Client: The target is a nuclear transport factor 2 family protein: MAHKPYEGAPAVNLILNTVLQVFEGFRYHRELASAEGRDVVLEFSASVGDRELKGIDLIRFDETGRIIEFEVMVRPMSGLQALGDEMKRRLAAYGGS

The starting nanobody, numbered sequentially along its chain, is: EVQLVESGGGLVQPGRSLTLSCAASGFTVSTAYMGWYRQAPGKQRELVAAILVSIIFYADSVKGRFTISRDNAKNSIYLQMNSLRPEDTALYYCAAEIMPFFYHTYWGQGTQVTVSS

Predicted starting complex, target first:
């Protein structure tokens, strides 16, 4: 699946679970793929509080179905900033120090 | 909070069929990269089938015999395994990577499939 699959630490799980709580209404709504299906773009939308954001996932698969390239692009900056601010707030509350 | 629970494994004769199920909780399967892996004794874990939105992958060794599917209402994926062979004997795992920003592979406990006369 991922080209760097060795992530399983509690900190990684906290970050992922936090993103799931922060994003509201996450959905994919457009898919573009190369002819062989190895290069894929998934367009998504979500909200953080009252800020809407949109983005794309750029994904490349190898012949065995592993993701070997993965890049996310997000707009607008105010939506990205809202995500970053809320992530920081929630993770600081967990960390304590 | 993210959990994957496989079921449906068992002992079957060659040429028979079996359906594996994976129930997910803590995330929505419709926006995740979901897959089935298998590991036979002494072998490395290998991807068998995977689904992301409308994109489906199969390992060459199972193409035409296995079908992955997703039921969003039940938040589950399935693996229909037809024409089973002894070499399909393995521990089968459900796996998930939750998109879009980070990926980390979550694994189920595995369900054993044994194909033997």
């Amino acid at each position: 699946m991922a080209h760097k699959p060795y992530e399983g630490a509690p900190a990684v799980n906290l970050i992922l679970n936090t993103v799931l709580q922060v994003f509201e209404g996450f959905r994919y709504h457009r898919e573009l793929a190369s002819a062989e299906g190895r290069d894929v773009v998934l367009e998504f939308s979500a909200s953080v509080g009252d800020r809407e954001l949109k983005g794309i996932d750029l994904i490349r698969f190898d012949e065995t179905g592993r993701i070997i390239e993965f890049e996310v692009m997000v707009r607008p900056m105010s939506g990205l900033q809202a995500l970053g601010d809320e992530m920081k707030r929630r993770l600081a509350a967990y960390g304590g120090s | 909070e993210v959990q994957l629970v496989e079921s449906g494994g068992g002992l079957v004769q060659p040429g028979r069929s079996l359906t594996l199920s994976c129930a997910a909780s803590g995330f929505t399967v419709s926006t995740a990269y979901m897959g089935w892996y298998r590991q036979a004794p002494g072998k490395q874990r290998e991807l068998v089938a995977a689904i992301l939105v409308s994109i489906i992958f199969y390992a060459d060794s199972v193409k035409g015999r296995f079908t992955i599917s997703r039921d969003n209402a039940k938040n589950s994926i399935y693996l229909q395994m037809n024409s089973l062979r002894p070499e399909d004997t393995a521990l089968y795992y459900c796996a998930a990577e939750i998109m879009p920003f980070f990926y980390h592979t979550y694994w189920g406990q595995g369900t054993q499939v044994t194909v033997s006369s």

Consultant: All structures and binding effects discussed here are computed predictions rather than experimental measurements.

Client: What happens on changing the binder's tyrosine 33 to leucine and phenylalanine 57 to valine?

Consultant: Predicted binding is greatly reduced. Originally, Tyr33 rests against target Phe61 and Ile67 and hydrogen-bonds to the backbone of target Gly65, which binder Phe57 also touches. The new design has no reliable modelled placement, so its contacts are unknown. The start remains the parent sequence.

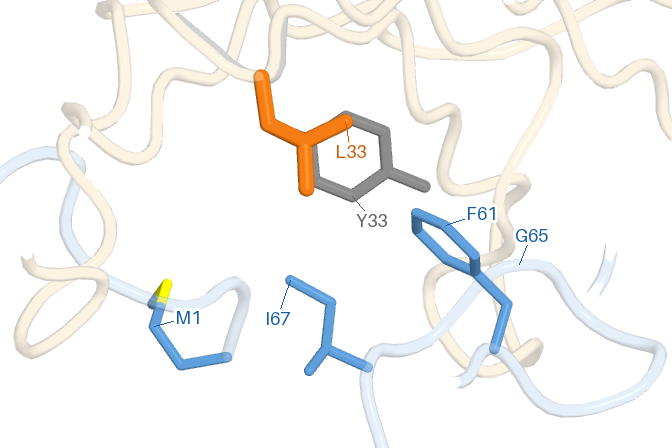
Tyrosine 33 to leucine, with the old side chain gray, the new one orange, and target Phe61, Gly65 and Ile67 blue. Only one of the repeated predictions is pictured each time, with dashes for its possible hydrogen bonds; the description keeps to bonds found in a majority of the models.

Client: What about phenylalanine 57 to arginine with glutamate 97 to arginine?

Consultant: Predicted affinity decreases sharply, so neither is kept. In the parent sequence, Phe57 meets target Gly65 and Glu97 grazes target Ile67. The added positive charge may be unfavorable, but the new complex is too uncertain to interpret.

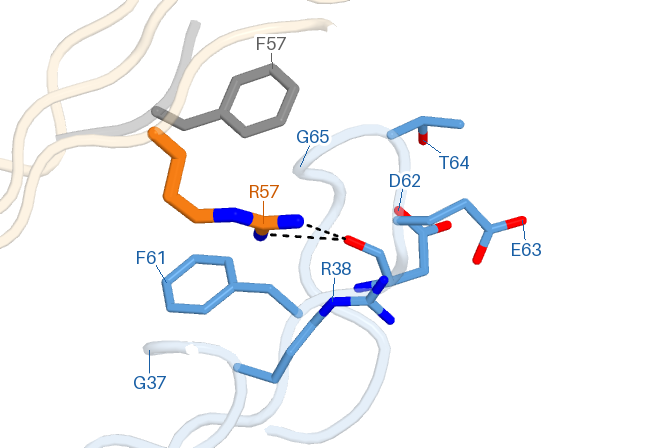
Phenylalanine 57 to arginine, near target Glu63, Thr64 and Gly65.

Client: And tyrosine 106 to proline, in CDR3?

Consultant: This is predicted to strengthen binding, and the design becomes the parent sequence. Tyr106 lies against target Leu16, whereas proline makes no consistent contact. Elsewhere, binder Val2 reaches target Leu16, and hydrogen bonds form from binder Tyr103 to target Asn13 and from the binder's Arg45 backbone to target Arg66. Binder Ile98 and His104 lose contacts. Proline restricts the backbone, so it may help by reshaping the loop.

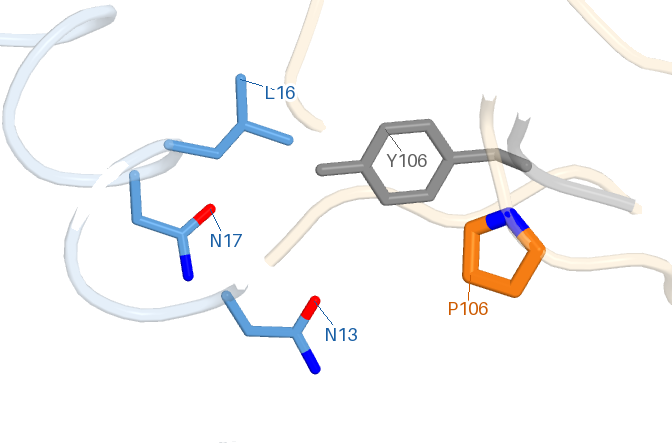
Tyrosine 106 to proline, with target Asn13, Leu16 and Asn17.

Client: How do serine 54 to lysine and phenylalanine 101 to isoleucine fare?

Consultant: They are expected to reduce affinity and are dropped. Lysine loses Ser54's hydrogen bond to target Glu31, hardly reaching it despite their opposite charges. Ile101 keeps target Val19 but trades the aromatic Phe23 for Leu16, while binder Pro100 loses target Phe44. Either change could be responsible.

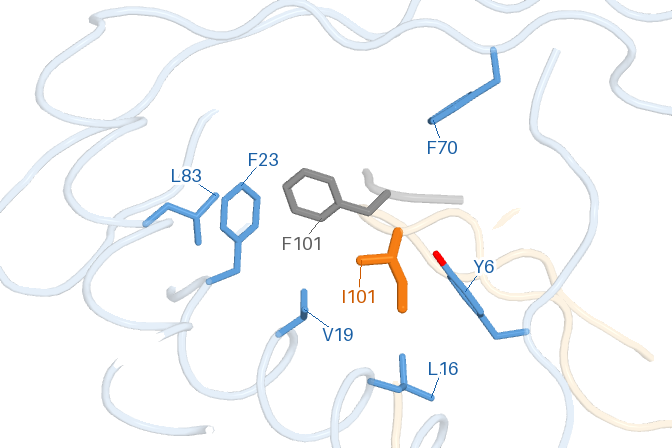
Phenylalanine 101 to isoleucine, among target Leu16, Val19 and Phe23.

Client: What of phenylalanine 57 to asparagine with tyrosine 103 to leucine?

Consultant: Predicted binding is improved, and both enter the parent sequence. Asn57 retains target Gly65 but loses Thr64. Leu103 stays against target Leu16, giving up Val12 and the hydrogen bond to Asn13. Binder Phe27, Leu47 and Ile55 gain target Leu20, Arg66 and Phe61, respectively. Smaller side chains may let the binder settle differently, though their effects cannot be separated.

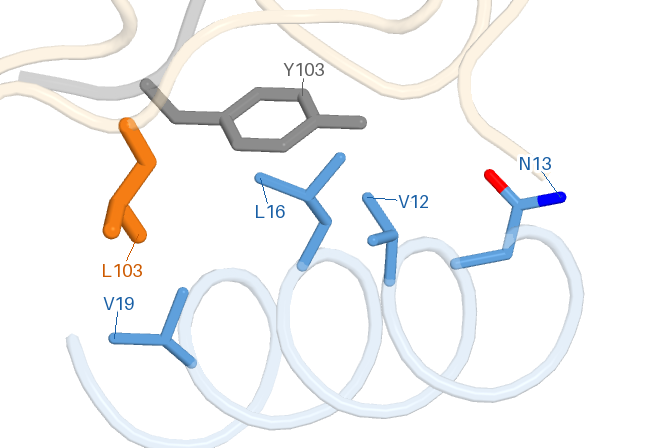
Tyrosine 103 to leucine, beside target Val12, Asn13, Leu16 and Val19.

Client: Suppose the changes are tyrosine 33 to lysine, valine 53 to glutamine and phenylalanine 102 to histidine?

Consultant: Predicted affinity increases, making this the parent sequence. Lys33 preserves tyrosine's contacts, plausibly because its long chain can pack while its tip donates a hydrogen bond. The longer Gln53 touches target Leu42 as well as Tyr28, and His102 keeps a ring against target Ile67 and Phe70. The binder's Ser54 backbone gains a hydrogen bond to target Glu31, while its Arg45 bond disappears. The credit belongs to the combination.

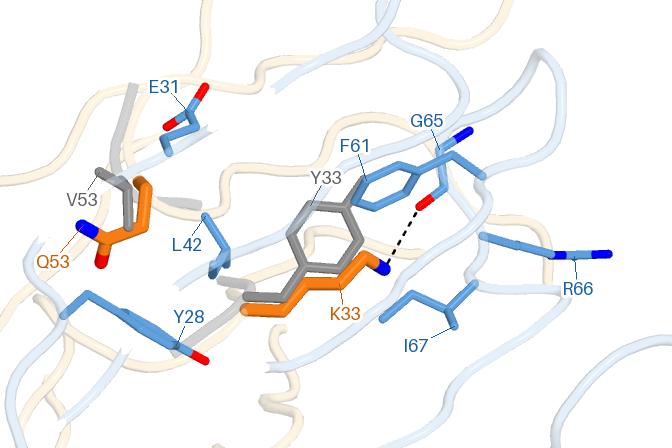
Tyrosine 33 to lysine and valine 53 to glutamine, with target Tyr28, Leu42, Phe61, Gly65 and Ile67.

Client: What does glutamate 97 to methionine do?

Consultant: It is predicted to weaken binding greatly, so glutamate stays. Glu97 only brushes target Ile67, and methionine finds no lasting partner. The contacts do not explain the loss; perhaps glutamate supports the shape of CDR3.

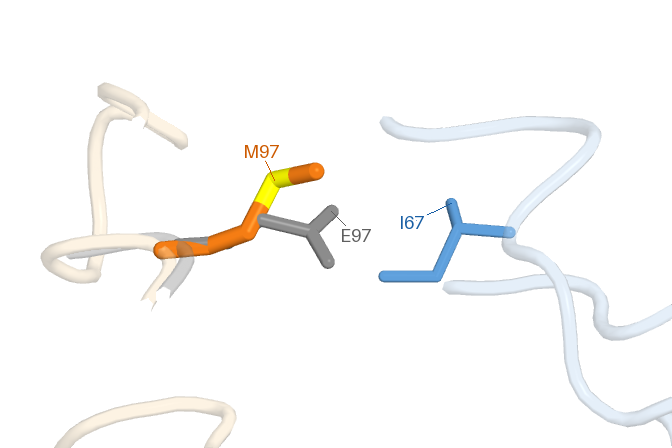
Glutamate 97 to methionine, with target Ile67.

Client: And isoleucine 98 to tyrosine with proline 106 to histidine?

Consultant: Predicted binding is much reduced, and the parent sequence stands. Tyr98 touches target Leu16 as isoleucine does, but His106 lacks the contact proline now makes with target Val12. Binder Phe27 loses target Leu20, and binder Leu103 loses target Leu16 and Val19, suggesting a poorer fit along that helix.

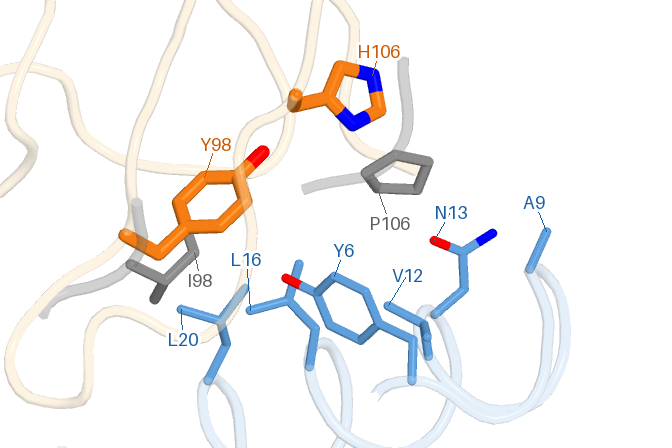
Isoleucine 98 to tyrosine and proline 106 to histidine, near target Val12, Leu16 and Leu20.

Client: How about lysine 33 to tyrosine, methionine 99 to proline and phenylalanine 101 to leucine?

Consultant: A large decrease in affinity is predicted, so none carries forward. Position 33 keeps its contacts, but Pro99 loses methionine's reach to target Phe70. Phe101 nestles among target Val19, Phe23, Val72 and Leu83, whereas leucine merely skims Val19 and Phe70. Lost hydrophobic packing is a likely cause.

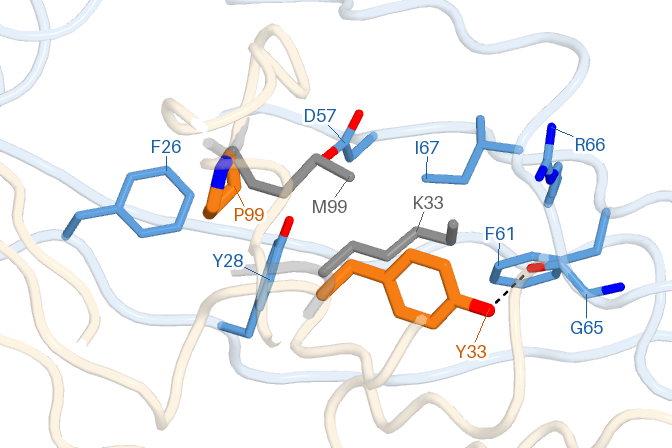
Lysine 33 to tyrosine and methionine 99 to proline, with target Phe26, Tyr28, Phe61 and Ile67.

Client: What follows from threonine 105 to serine?

Consultant: Predicted binding is essentially unchanged. Both residues only graze target Leu16, so threonine's extra methyl group seems to matter little. The parent sequence keeps threonine.

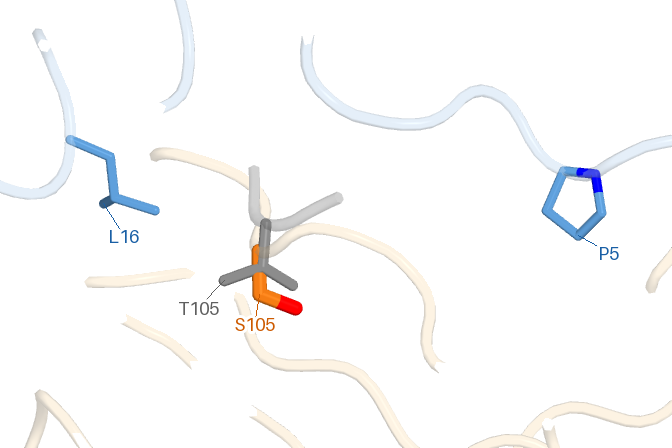
Threonine 105 to serine, with target Pro5 and Leu16.

Client: And phenylalanine 27 to valine, in CDR1?

Consultant: That is expected to reduce affinity, and it is not adopted. Phe27 leans on target Leu20, which valine appears too short to reach. Binder Thr31 also loses target Tyr28.

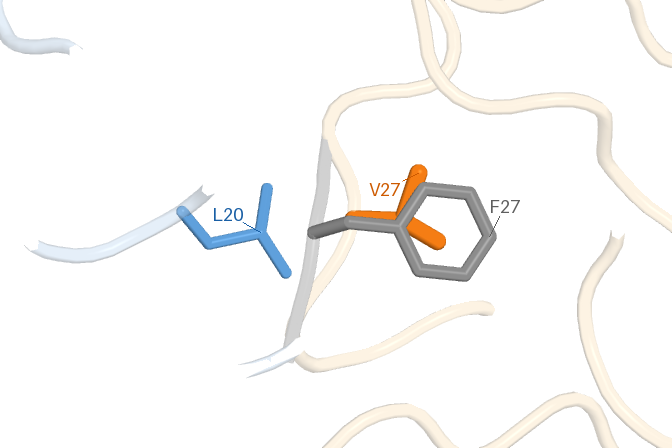
Phenylalanine 27 to valine, with target Leu20.

Client: What about changing proline 106 to tyrosine, the starting residue?

Consultant: Predicted affinity decreases steeply, so proline remains. Tyrosine exchanges target Val12 for Leu16 and a hydrogen bond to Asn13. However, binder Phe101 loses target Leu83, and binder Leu103 loses target Val19. Its local gains apparently cost the rest of the loop its fit.

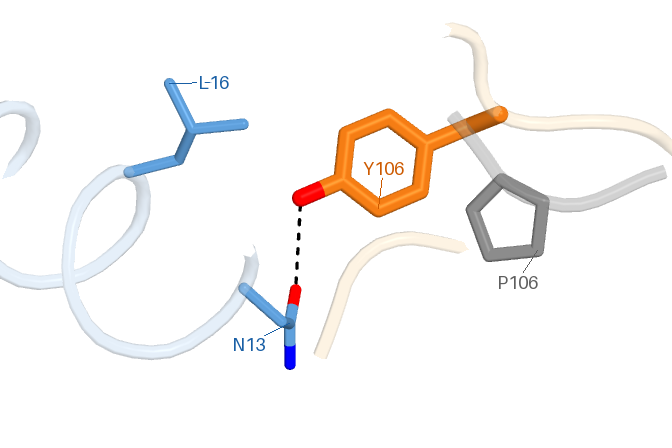
Proline 106 to tyrosine, near target Asn13 and Leu16, with the old binder overlaid on the new pose.

Client: How does serine 54 to asparagine with histidine 102 to phenylalanine compare?

Consultant: The pair is predicted to weaken binding and is set aside. Asn54 loses both the side-chain and backbone hydrogen bonds to target Glu31, while Phe102 retains target Ile67 and Phe70. Binder Thr31, Lys33 and Gln53 also lose packing. This points toward position 54 without isolating it.

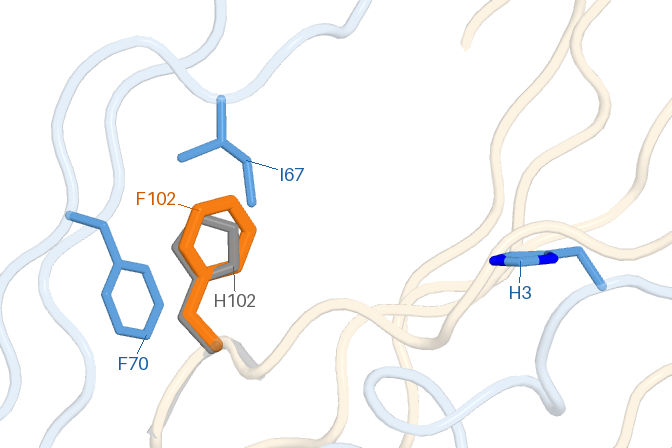
Histidine 102 to phenylalanine, beside target His3, Ile67 and Phe70.

Client: What is the effect of threonine 31 to isoleucine?

Consultant: Predicted binding is strongly reduced, so threonine is retained. Thr31 sits against target Phe26 and Tyr28, but isoleucine keeps only Phe26. The site may favor a small, partly polar side chain.

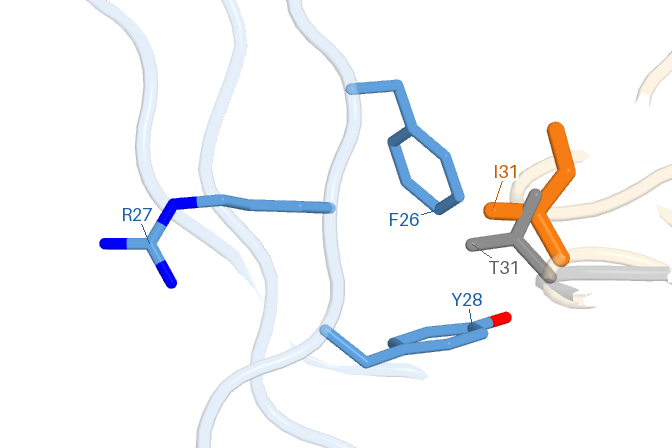
Threonine 31 to isoleucine, with target Phe26, Arg27 and Tyr28.

Client: And threonine 31 to arginine, glutamate 97 to isoleucine and leucine 103 to tyrosine together?

Consultant: They are expected to reduce affinity greatly, leaving the parent sequence in place. Arg31 swaps target Tyr28 for Leu20, Tyr103 swaps target Val19 for Ile15, and Ile97, like glutamate, scarcely meets target Ile67. Binder Met99 loses target Phe26. Positions 31 and 97 are each sensitive alone, so several changes may contribute.

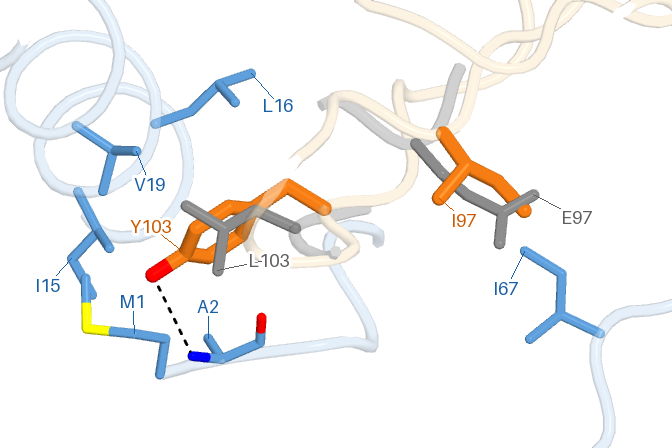
Leucine 103 to tyrosine and glutamate 97 to isoleucine, with target Ile15, Leu16, Val19 and Ile67.

Client: What about lysine 33 to tyrosine, histidine 104 to glutamate and proline 106 to tyrosine?

Consultant: Predicted affinity decreases substantially, and none is kept. Tyr33 preserves lysine's contacts, but Glu104 loses histidine's faint touches and Tyr106 loses target Val12. Binder Phe27 and Leu103 part from target Leu20 and Val19, respectively. This resembles the other designs that remove Pro106, although the added negative charge may matter too.

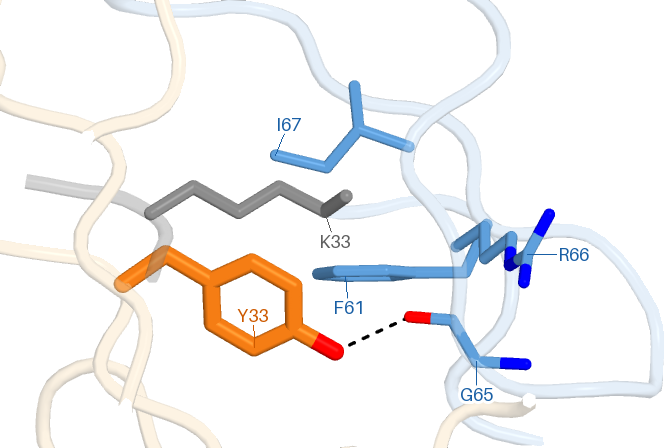
Lysine 33 to tyrosine, beside target Phe61, Gly65, Arg66 and Ile67.

Client: Which design comes out best overall?

Consultant: The one combining tyrosine 33 to lysine, valine 53 to glutamine, phenylalanine 57 to asparagine, phenylalanine 102 to histidine, tyrosine 103 to leucine and tyrosine 106 to proline. Its predicted binding is greatly improved over the start, and its interface is modelled with confidence.

Its sequence is: EVQLVESGGGLVQPGRSLTLSCAASGFTVSTAKMGWYRQAPGKQRELVAAILQSIINYADSVKGRFTISRDNAKNSIYLQMNSLRPEDTALYYCAAEIMPFHLHTPWGQGTQVTVSS

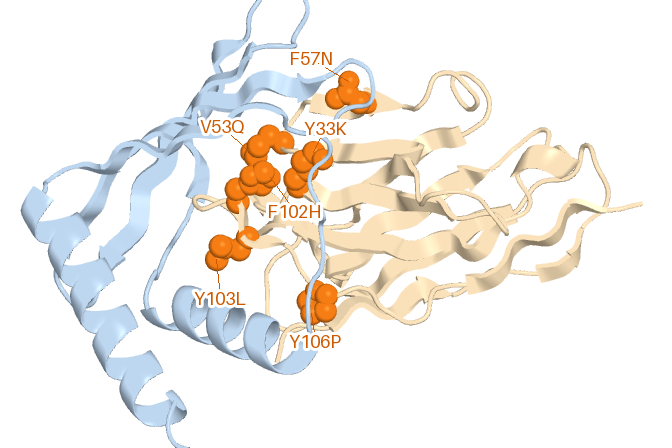
The whole final complex, with the target pale blue, the binder pale orange and side chains that differ from the start as orange spheres.

Client: So what does this target want from a binder?

Consultant: The predictions favor a hydrophobic CDR3 tip, with Met99, Pro100 and a large aromatic Phe101 against the target surface around Phe23, Phe26 and Phe70. Nonpolar binder residues Phe27, Ile98 and Leu103 cover the target helix at Leu16, Val19 and Leu20. Around these, the models prefer a compact Thr31, Ser54 hydrogen-bonded to target Glu31, and a residue at 33 that both packs and bonds to the target's Gly65 backbone.

They also favor keeping binder Glu97 and Pro106, despite their sparse contacts. They argue against shrinking Phe27 or enlarging Thr31 and, less directly, against replacing Ser54 or putting a smaller aliphatic side chain at 101.